The target is large ribosomal subunit protein bL21 from a Chloroflexota bacterium.

Target sequence: MGYAVFATGGKQYRVSPGDVIEVDRLDAEASGSMTFADVLLVSDEDGVHVGQPTVDGASVEASVLEHVRGRKIRIFTYRASKRRRRRMGHRQELTRVRIDSISAQPA

Starting antibody Fv: VH: EVQLVESGGGLVQPGGSLRLSCAASGFDVGEYNMNWVRQAPGKGLEWVANISKGKSILYYVDSVRGRFTISRDNAKNSLYLQMNSLRAEDTAVYYCARSAEDDDDDDNNAFDYWGQGTLVTVSS VL: DIQMTQSPSTLSASVGDRVTITCRASQSINDNLAWYQQKPRKAPKLLIYKADNLESGVPSRFSGSGSGTEFTLTISSLQPDDFATYYCQQTKIITYTFGGGTKVEIK

Folding the sequences together gives this model.
């Protein structure tokens, strides 16, 4: 089992099967599965495959473990129709996912 | 004017492959969550797959995971569904559908525009 | 997965009747419910989003209500153009599940 680097939500993640990472909140239930398709690099038994910008046919399979709230961040939001500012600390909503597998073969 | 036009349906044998296309106009396909929905003859609607806007995150219904691949080509403004290892129960009309765009923090994942569908028949 | 139970599966009505269709979610979806109309051999058409918001171009005789787990679509005075099949859909999370449909037929 090698590793991969994939991009999502403006961030990059270096992962191997079994890793747990936190990504921006996803619209999936716990145990739900998803595929990250924006893979920039895969390292496997055949070597390192670097994307330009993505590695064709590569993907990272993952499963939702839980949805969590991250550390507080300061944001300014304004909704005229609601006449409300979010003045209390905003927590970034995150999803913890387990990396199930890395595929490097075209479909 | 927003339009979605599916193509690529047809008759295929079990175990075969087929690639569906959905040509979008009037909006950029990369700026919206995009979906495939199917409807078996005489049956209801079943969501099949989703590709997230901007993130290239792919979701599938369990019955097609590992067999179908949703993809998007922003340069051609098109959505695709590669269907492999087809089974009789995959026989359906396949629609592409656009998820509505939300204001800021509000989620509206209703499907506001649909294509007219393309028929896939999987039969010996 | 969130299950969507729609009732009745078929109803017979006359032009001018008030028609009510019910949709129940297996867990709370807040207001994340859409209603669609589908005529034979045609694509579905969005009628209602976020439980009670009328999509642009949809006649005002259509209305939606409910939140949490129980939702209704009402047609205040049935017109000939309204004989069709109606589907609810939870729009909260993947897999965006549809109800089984309600066929509205001429009595």
């Amino acid at each position: 089992m090698g590793y991969a680097v994939f991009a999502t939500g403006g961030k990059q993640y270096r992962v191997s099967p079994g890793d747990v990472i936190e990504v921006d909140r996803l619209d999936a239930e716990a145990s739900g599965s998803m595929t990250f398709a924006d893979v920039l690099l895969v390292s496997d038994e055949d070597g390192v495959h670097v994307g330009q910008p993505t590695v064709d046919g590569a993907s990272v399979e993952a499963s939702v473990l839980e949805h969590v709230r991250g550390r507080k961040i300061r944001i300014f939001t304004y909704r005229a129709s609601k006449r409300r500012r979010r003045r209390m600390g905003h927590r970034q909503e995150l999803t913890r996912v387990r990396i199930d597998s890395i595929s490097a073969q075209p479909a | 004017e927003v339009q979605l036009v599916e193509s690529g349906g047809g008759l295929v044998q079990p175990g075969g492959s087929l690639r569906l296309s959905c040509a979008a106009s009037g909006f950029d396909v990369g700026e919206y969550n995009m979906n495939w929905v199917r409807q078996a003859p005489g049956k209801g609607l079943e969501w099949v797959a989703n590709i997230s806007k901007g993130k290239s995150i792919l979701y599938y219904v369990d019955s097609v995971r590992g067999r179908f691949t949703i993809s998007r080509d922003n340069a051609k403004n098109s959505l695709y569904l590669q269907m492999n290892s087809l089974r009789a129960e995959d026989t359906a009309v396949y629609y592409c559908a656009r998820s509505a765009e939300d204001d800021d923090d509000d989620d509206n994942n209703a499907f506001d525009y649909w294509g007219q569908g393309t028929l896939v028949t999987v039969s010996s | 997965d969130i299950q969507m139970t729609q009732s009745p599966s078929t109803l017979s009505a006359s032009v001018g009747d008030r028609v009510t269709i019910t949709c129940r979610a297996s867990q709370s979806i807040n207001d994340n419910l859409a209603w669609y109309q589908q005529k034979p051999r045609k694509a579905p058409k969005l009628l209602i989003y976020k439980a009670d918001n009328l999509e642009s171009g949809v006649p005002s005789r259509f209305s939606g209500s409910g939140s949490g787990t129980e939702f209704t679509l009402t047609i205040s005075s049935l017109q000939p153009d309204d004989f069709a099949t109606y589907y609810c859909q939870q729009t909260k999370i993947i897999t965006y599940t549809f109800g089984g449909g309600t066929k509205v037929e001429i009595k």

All structures and binding outcomes here are computed predictions, with no experimental measurements behind them.

The first candidate changes H:serine 56 to aspartate, H:aspartate 105 to tyrosine and L:isoleucine 94 to threonine (H: and L: mark the sequentially numbered heavy and light chains; target residues have no prefix). When these enter the starting design, predicted binding declines sharply. Originally, H:Ser56 and L:Ile94 form backbone hydrogen bonds with Ala37 and Asp27, respectively, while H:Asp105 has no stable partner. The candidate cannot be placed reliably on the target. Since H:Ser56 also lies against Asp38, an aspartate there may suffer charge repulsion.

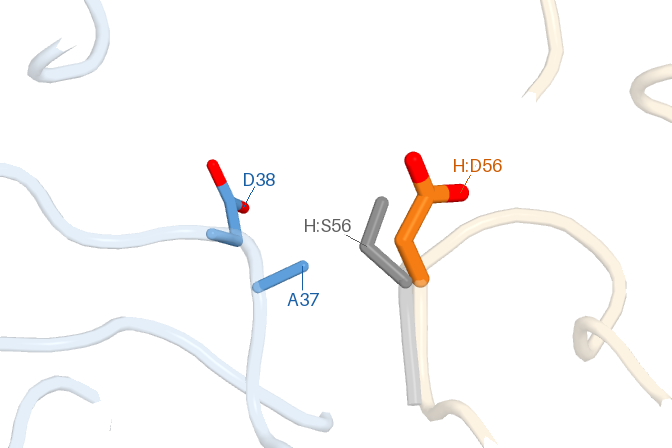
H:serine 56 to aspartate, overlaid on the earlier pose beside Ala37 and Asp38, with the old side chain gray, the new one orange and target residues blue. In every panel, a dashed line is a polar contact in that particular model; the discussion ignores those that don't recur across predictions.

Changing H:tyrosine 59 to serine, H:aspartate 106 to glutamine and L:tyrosine 96 to arginine is predicted to render the binder far less potent than the starting design. H:Tyr59 ordinarily rests against Met34, L:Tyr96 grazes Asp27, and H:Asp106 makes no lasting contact. No dependable binding mode emerges afterwards. Aromatic rings are good partners for methionine, so losing the ring of H:Tyr59 is a plausible cause.

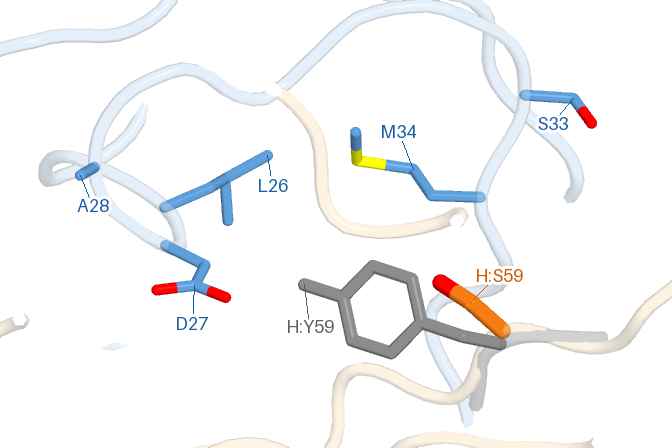
H:tyrosine 59 to serine, near Leu26, Ser33 and Met34.

The next candidate changes H:leucine 58 to phenylalanine, H:aspartate 104 to lysine and L:isoleucine 94 to serine. In silico, its affinity falls far below that of the starting design. There, H:Leu58 pairs its backbone with Thr35 and nestles against Thr35 and Ala37, L:Ile94 leans on Asp27, and H:Asp104 has no regular partner. The new arrangement is uncertain, but phenylalanine may fit poorly in leucine's place, and serine offers less packing surface than isoleucine.

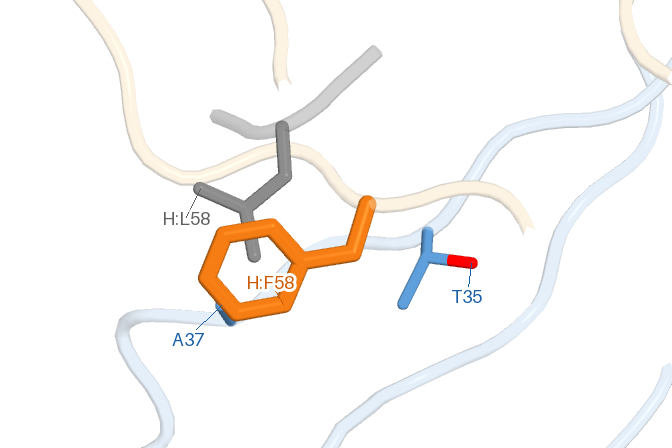
H:leucine 58 to phenylalanine, beside Thr35 and Ala37.

For H:isoleucine 57 to valine, H:tyrosine 59 to aspartate and H:aspartate 105 to alanine, the prediction is a probable large impairment. In the starting design, H:Ile57 covers Met34 and Phe36, with H:Tyr59 joining it at Met34. Both replacements withdraw nonpolar surface from this hydrophobic patch, which may explain why no convincing complex is found.

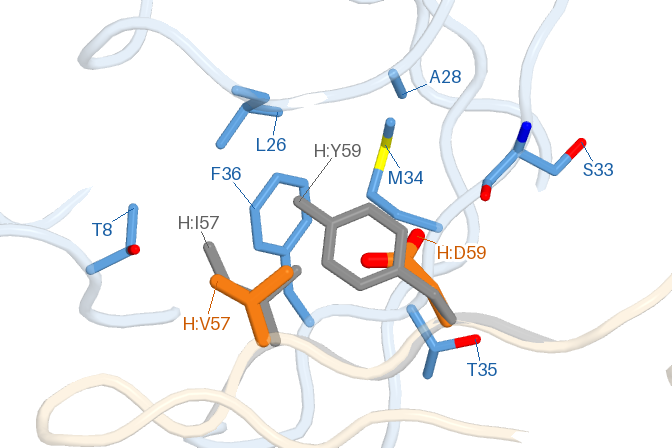
H:isoleucine 57 to valine and H:tyrosine 59 to aspartate, overlaid on the earlier pose near Met34 and Phe36.

With H:serine 56 to arginine, H:isoleucine 57 to leucine and H:aspartate 103 to tryptophan, the binder is expected to bind much less tightly. H:Asp103 has no regular contact to lose, whereas the other two residues between them engage Met34, Phe36, Ala37 and Asp38. The new contacts are unresolved. Arginine could complement Asp38 in charge, but its bulk may disturb the backbone pairing with Ala37.

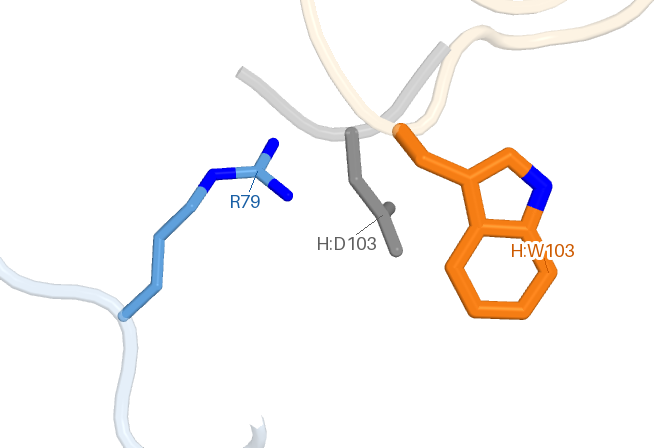
H:aspartate 103 to tryptophan, overlaid on the earlier pose near Arg79.

Changing H:isoleucine 57 to valine and H:tyrosine 59 to valine is flagged by the modelling as a possible large affinity loss. The original contacts with Met34 and Phe36 give way to an ill-defined complex. Both changes lie on this one patch and valine is nonpolar, suggesting that size and shape matter here as well as hydrophobicity.

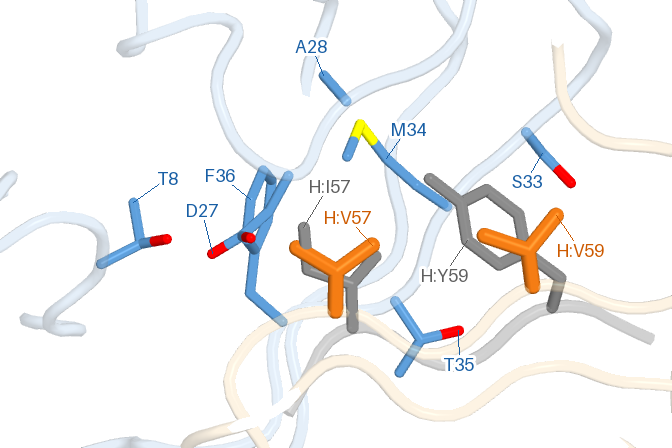
H:isoleucine 57 to valine and H:tyrosine 59 to valine, near Ser33, Met34 and Phe36.

When H:serine 56 to arginine, H:leucine 58 to arginine and L:isoleucine 93 to glutamate are introduced, predicted binding drops steeply. Both heavy-chain positions originally bond to the target's backbone, and L:Ile93 sits against Asp27 and Glu29. The candidate has no trustworthy placement, perhaps because the arginines crowd the paired backbones or the glutamate repels its acidic neighbours.

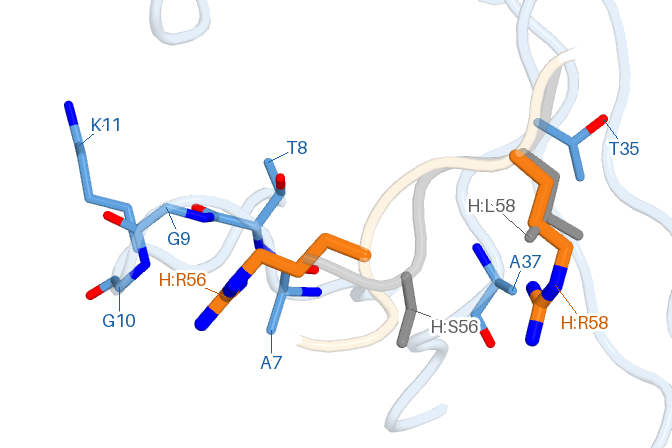
H:serine 56 to arginine and H:leucine 58 to arginine, overlaid on the earlier pose near Thr8, Thr35 and Ala37.

H:isoleucine 57 to serine, H:aspartate 104 to glutamate and L:isoleucine 94 to arginine may render the binder much less potent, according to the prediction. The two isoleucines normally meet the Met34 and Phe36 patch and Asp27, respectively, and no clear complex replaces that arrangement. A small polar serine would cover the patch poorly, and any attraction between arginine and Asp27 appears insufficient to compensate.

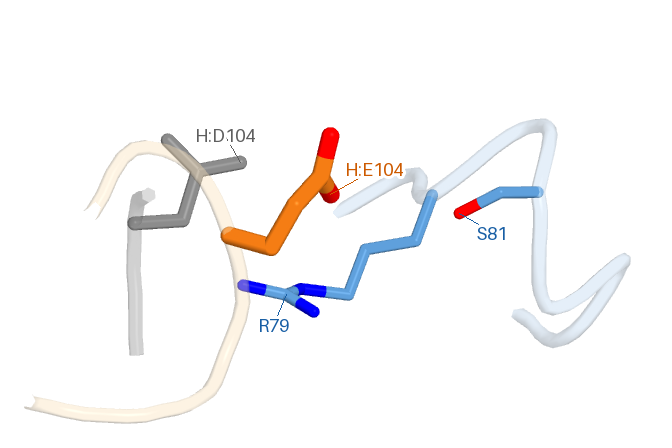
H:aspartate 104 to glutamate, overlaid on the earlier pose near Arg79 and Ser81.

In silico, the candidate changing H:isoleucine 57 to threonine and L:tyrosine 96 to leucine has far lower affinity than the starting design. Its position on the target is unsettled. Threonine keeps isoleucine's branching but would bring a hydroxyl to Met34 and Phe36. That seems a likelier cause than altering the glancing contact of L:Tyr96 with Asp27, although the two are not separated.

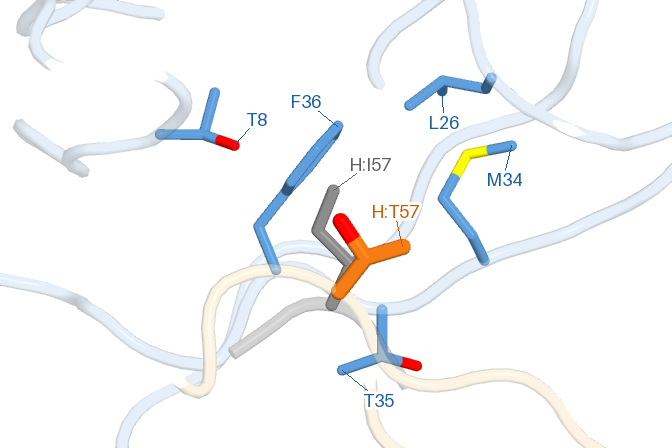
H:isoleucine 57 to threonine, overlaid on the earlier pose near Leu26, Met34 and Phe36.

For H:leucine 58 to tyrosine, H:aspartate 104 to arginine and H:aspartate 106 to leucine, the computed verdict is a probable severe impairment. Of the original residues, only H:Leu58 consistently touches the target, and the new contacts cannot be assigned. An aromatic ring may again be awkward against Thr35 and Ala37, or a less acidic CDR-H3 may be less attracted to the nearby basic residues of the target.

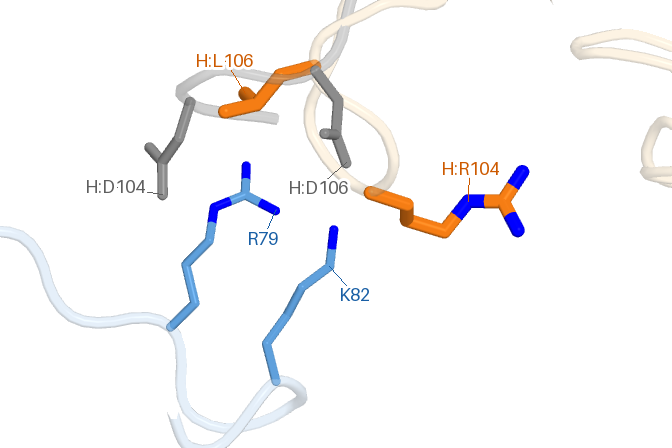
H:aspartate 104 to arginine and H:aspartate 106 to leucine, overlaid on the earlier pose near Arg79 and Lys82.

With H:serine 52 to threonine and H:lysine 55 to glycine, the binder is expected to bind much more tightly than the starting design. Neither side chain at H:52 has a lasting contact. H:Lys55 skims Ala7, Thr8, Gly9 and Asp38, whereas the glycine skims Ala37 and Asp38. The binder shifts, so that H:Ser56 now lies against Thr8 and hydrogen bonds to it, while L:Ile94 loses its packing against Asp27. Removing the long lysine may let the loop settle against the target, though the threonine could also help shape it. Both changes are carried forward in the new best design so far.

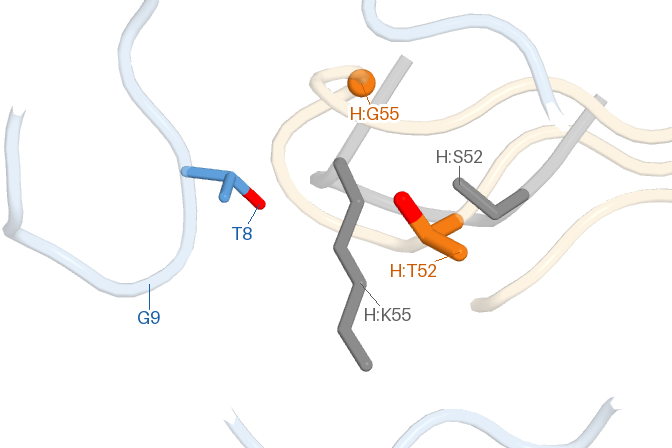
H:lysine 55 to glycine and H:serine 52 to threonine, near Thr8 and Gly9.

Changing H:aspartate 106 to glutamate, L:tyrosine 49 to leucine and L:tyrosine 96 to phenylalanine is flagged as a possible loss of predicted affinity relative to the best design so far. The faint contacts of H:Asp106 with Arg83 and L:Tyr96 with Asp27 disappear, while L:49 has no stable partner in either form. The hydroxyl of L:Tyr96 may be useful, but such marginal contacts explain little.

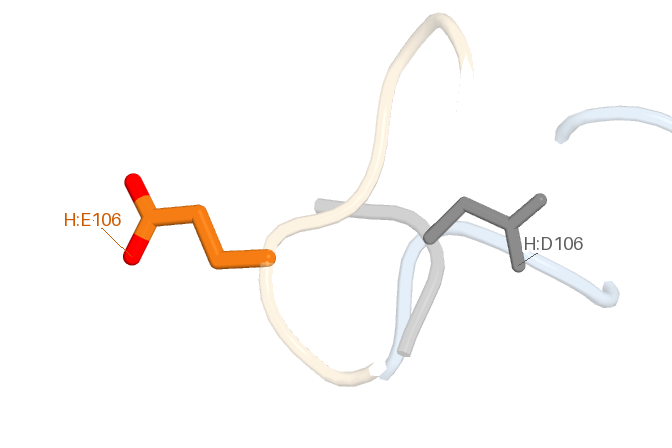
H:aspartate 106 to glutamate, with the earlier binder overlaid on the new pose and no target residue near enough to show.

When H:glycine 55 to tryptophan, H:serine 56 to tryptophan and H:leucine 58 to glutamine enter the best design so far, modelled binding declines greatly. Beforehand, these positions lie along Thr8, Thr35, Ala37 and Asp38; afterwards, no reliable fit is found. Two large rings probably cannot occupy the space of glycine and serine, and tryptophan lacks the serine hydroxyl that suits Thr8.

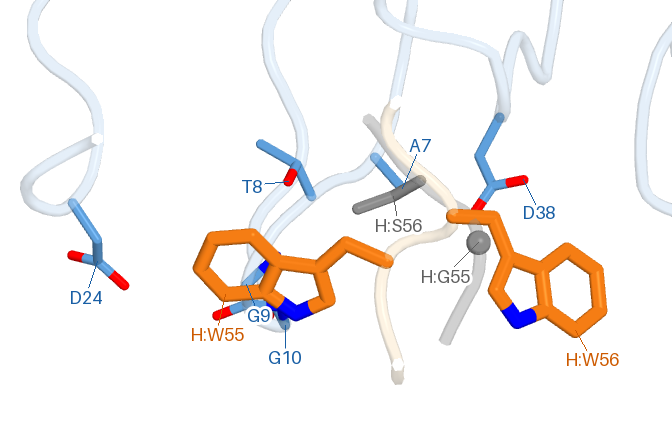
H:glycine 55 to tryptophan and H:serine 56 to tryptophan, overlaid on the earlier pose near Thr8, Gly9 and Asp38.

H:aspartate 105 to glycine and L:isoleucine 93 to valine are predicted to leave the binder about as potent as the best design so far. A slight contact between H:Asp105 and Arg86 is lost, valine rests against Asp27 and Glu29 as isoleucine does, and L:Gln27 gains a hydrogen bond to Glu29. The smaller branched side chain thus appears tolerable here. Neither change is kept.

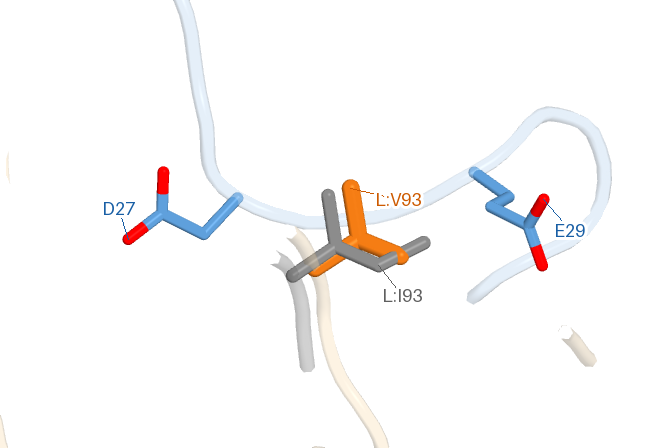
L:isoleucine 93 to valine, beside Asp27 and Glu29.

Another candidate changes H:asparagine 33 to histidine, H:serine 99 to aspartate and L:isoleucine 93 to valine. In silico, its affinity is far below that of the best design so far. Only L:Ile93 has regular target contacts beforehand, and the new complex is uncertain. Because the same valine is tolerated in the previous candidate, suspicion falls on the heavy-chain changes. Direct contacts do not explain this, but those residues may support the shape of the binding loops.

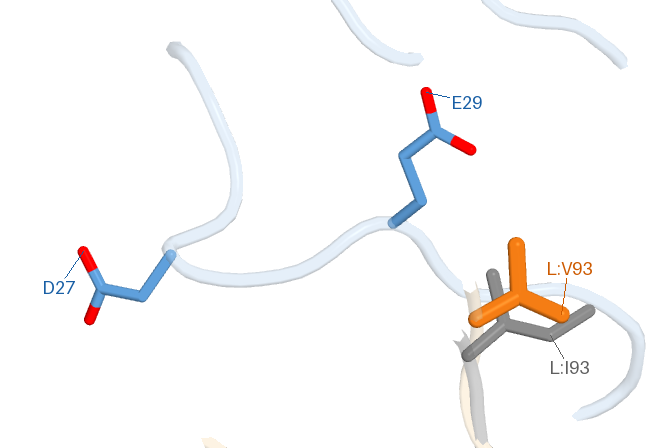
L:isoleucine 93 to valine in this candidate, with Asp27 and Glu29.

For H:glycine 54 to proline, H:serine 56 to threonine and H:tyrosine 59 to aspartate, the prediction is a probable major impairment. In the best design so far, H:Gly54 brushes Asp38, H:Ser56 bonds to Thr8 and Ala37, and H:Tyr59 covers Met34. The candidate finds no secure position. Proline may constrain the turn, threonine may crowd its neighbours, and aspartate is a poor partner for methionine.

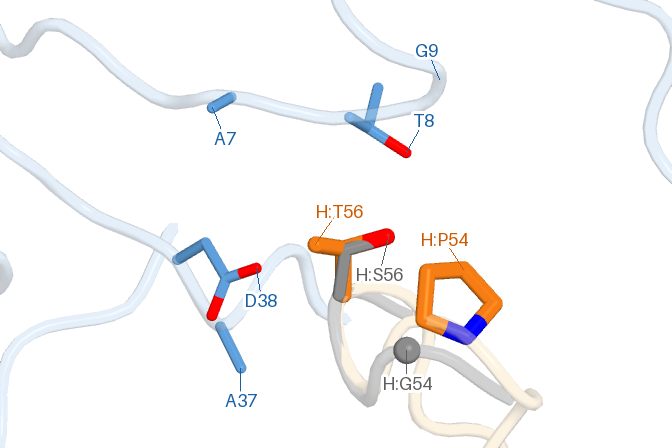
H:glycine 54 to proline and H:serine 56 to threonine, overlaid on the earlier pose near Thr8, Ala37 and Asp38.

With H:glycine 54 to aspartate, H:aspartate 107 to proline and L:aspartate 31 to asparagine, the binder is expected to bind more tightly than the best design so far. H:Asp107 sits close to the similarly charged Asp27, whereas the proline has no persistent contact. H:Asp54 lightly meets Gly9 as well as Asp38, L:31 remains without a partner, and L:Ile94 regains its packing against Asp27. Relief of charge repulsion is a plausible explanation, although no change is tested alone. All three are kept.

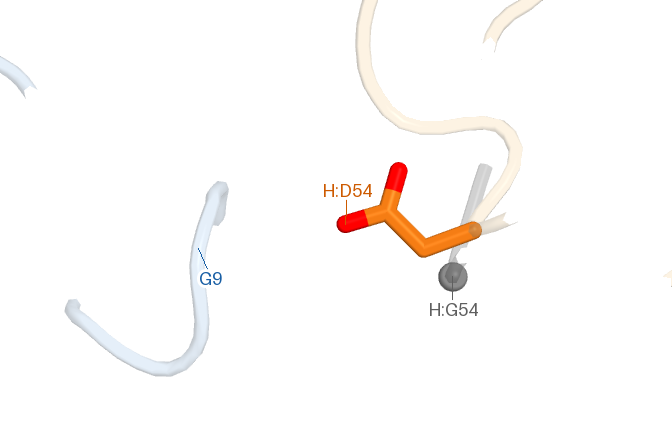
H:glycine 54 to aspartate, near Gly9.

This last candidate is the best overall, with predicted binding far better than that of the starting design. It carries H:serine 52 to threonine, H:glycine 54 to aspartate, H:lysine 55 to glycine, H:aspartate 107 to proline and L:aspartate 31 to asparagine.

Final antibody Fv: VH: EVQLVESGGGLVQPGGSLRLSCAASGFDVGEYNMNWVRQAPGKGLEWVANITKDGSILYYVDSVRGRFTISRDNAKNSLYLQMNSLRAEDTAVYYCARSAEDDDDDPNNAFDYWGQGTLVTVSS VL: DIQMTQSPSTLSASVGDRVTITCRASQSINNNLAWYQQKPRKAPKLLIYKADNLESGVPSRFSGSGSGTEFTLTISSLQPDDFATYYCQQTKIITYTFGGGTKVEIK

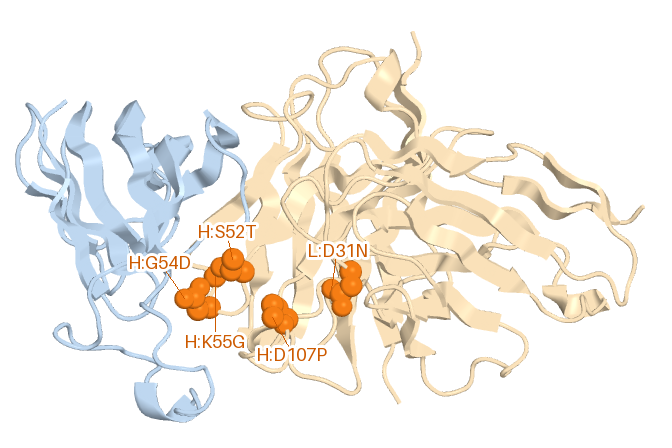
The whole final complex, with the target pale blue, the binder pale orange and side chains that differ from the start as orange spheres.

The predictions favor a binder whose CDR-H2 runs along the target from Met34 to Asp38, with backbone hydrogen bonds from H:56 to Ala37 and H:58 to Thr35. They favor a small serine at H:56 to reach Thr8, isoleucine at H:57 over Met34 and Phe36, leucine at H:58 against Thr35 and Ala37, and an aromatic tyrosine at H:59 on Met34. Glycine at H:55 together with threonine at H:52 appears to improve the fit, and H:Arg65 adds contact with Ser33.

At the acidic loop bearing Asp27 and Glu29, the predictions favor uncharged, branched side chains: isoleucine or perhaps valine at L:93, and isoleucine at L:94, whose backbone bonds to Asp27. The confidently modelled final interface also has L:Gln27 and the backbone of L:Asp1 hydrogen bonding to Glu29, though L:Asp1 leaves a like charge nearby, and H:Asp105 forming a salt bridge with Arg84 while resting on Arg87. Since the changes all come in groups, the cautions are inferences: avoid bulk at H:55 and H:56, smaller or more polar residues at H:57 and H:59, aromatic or polar replacements at H:58, and negative charge facing Asp27.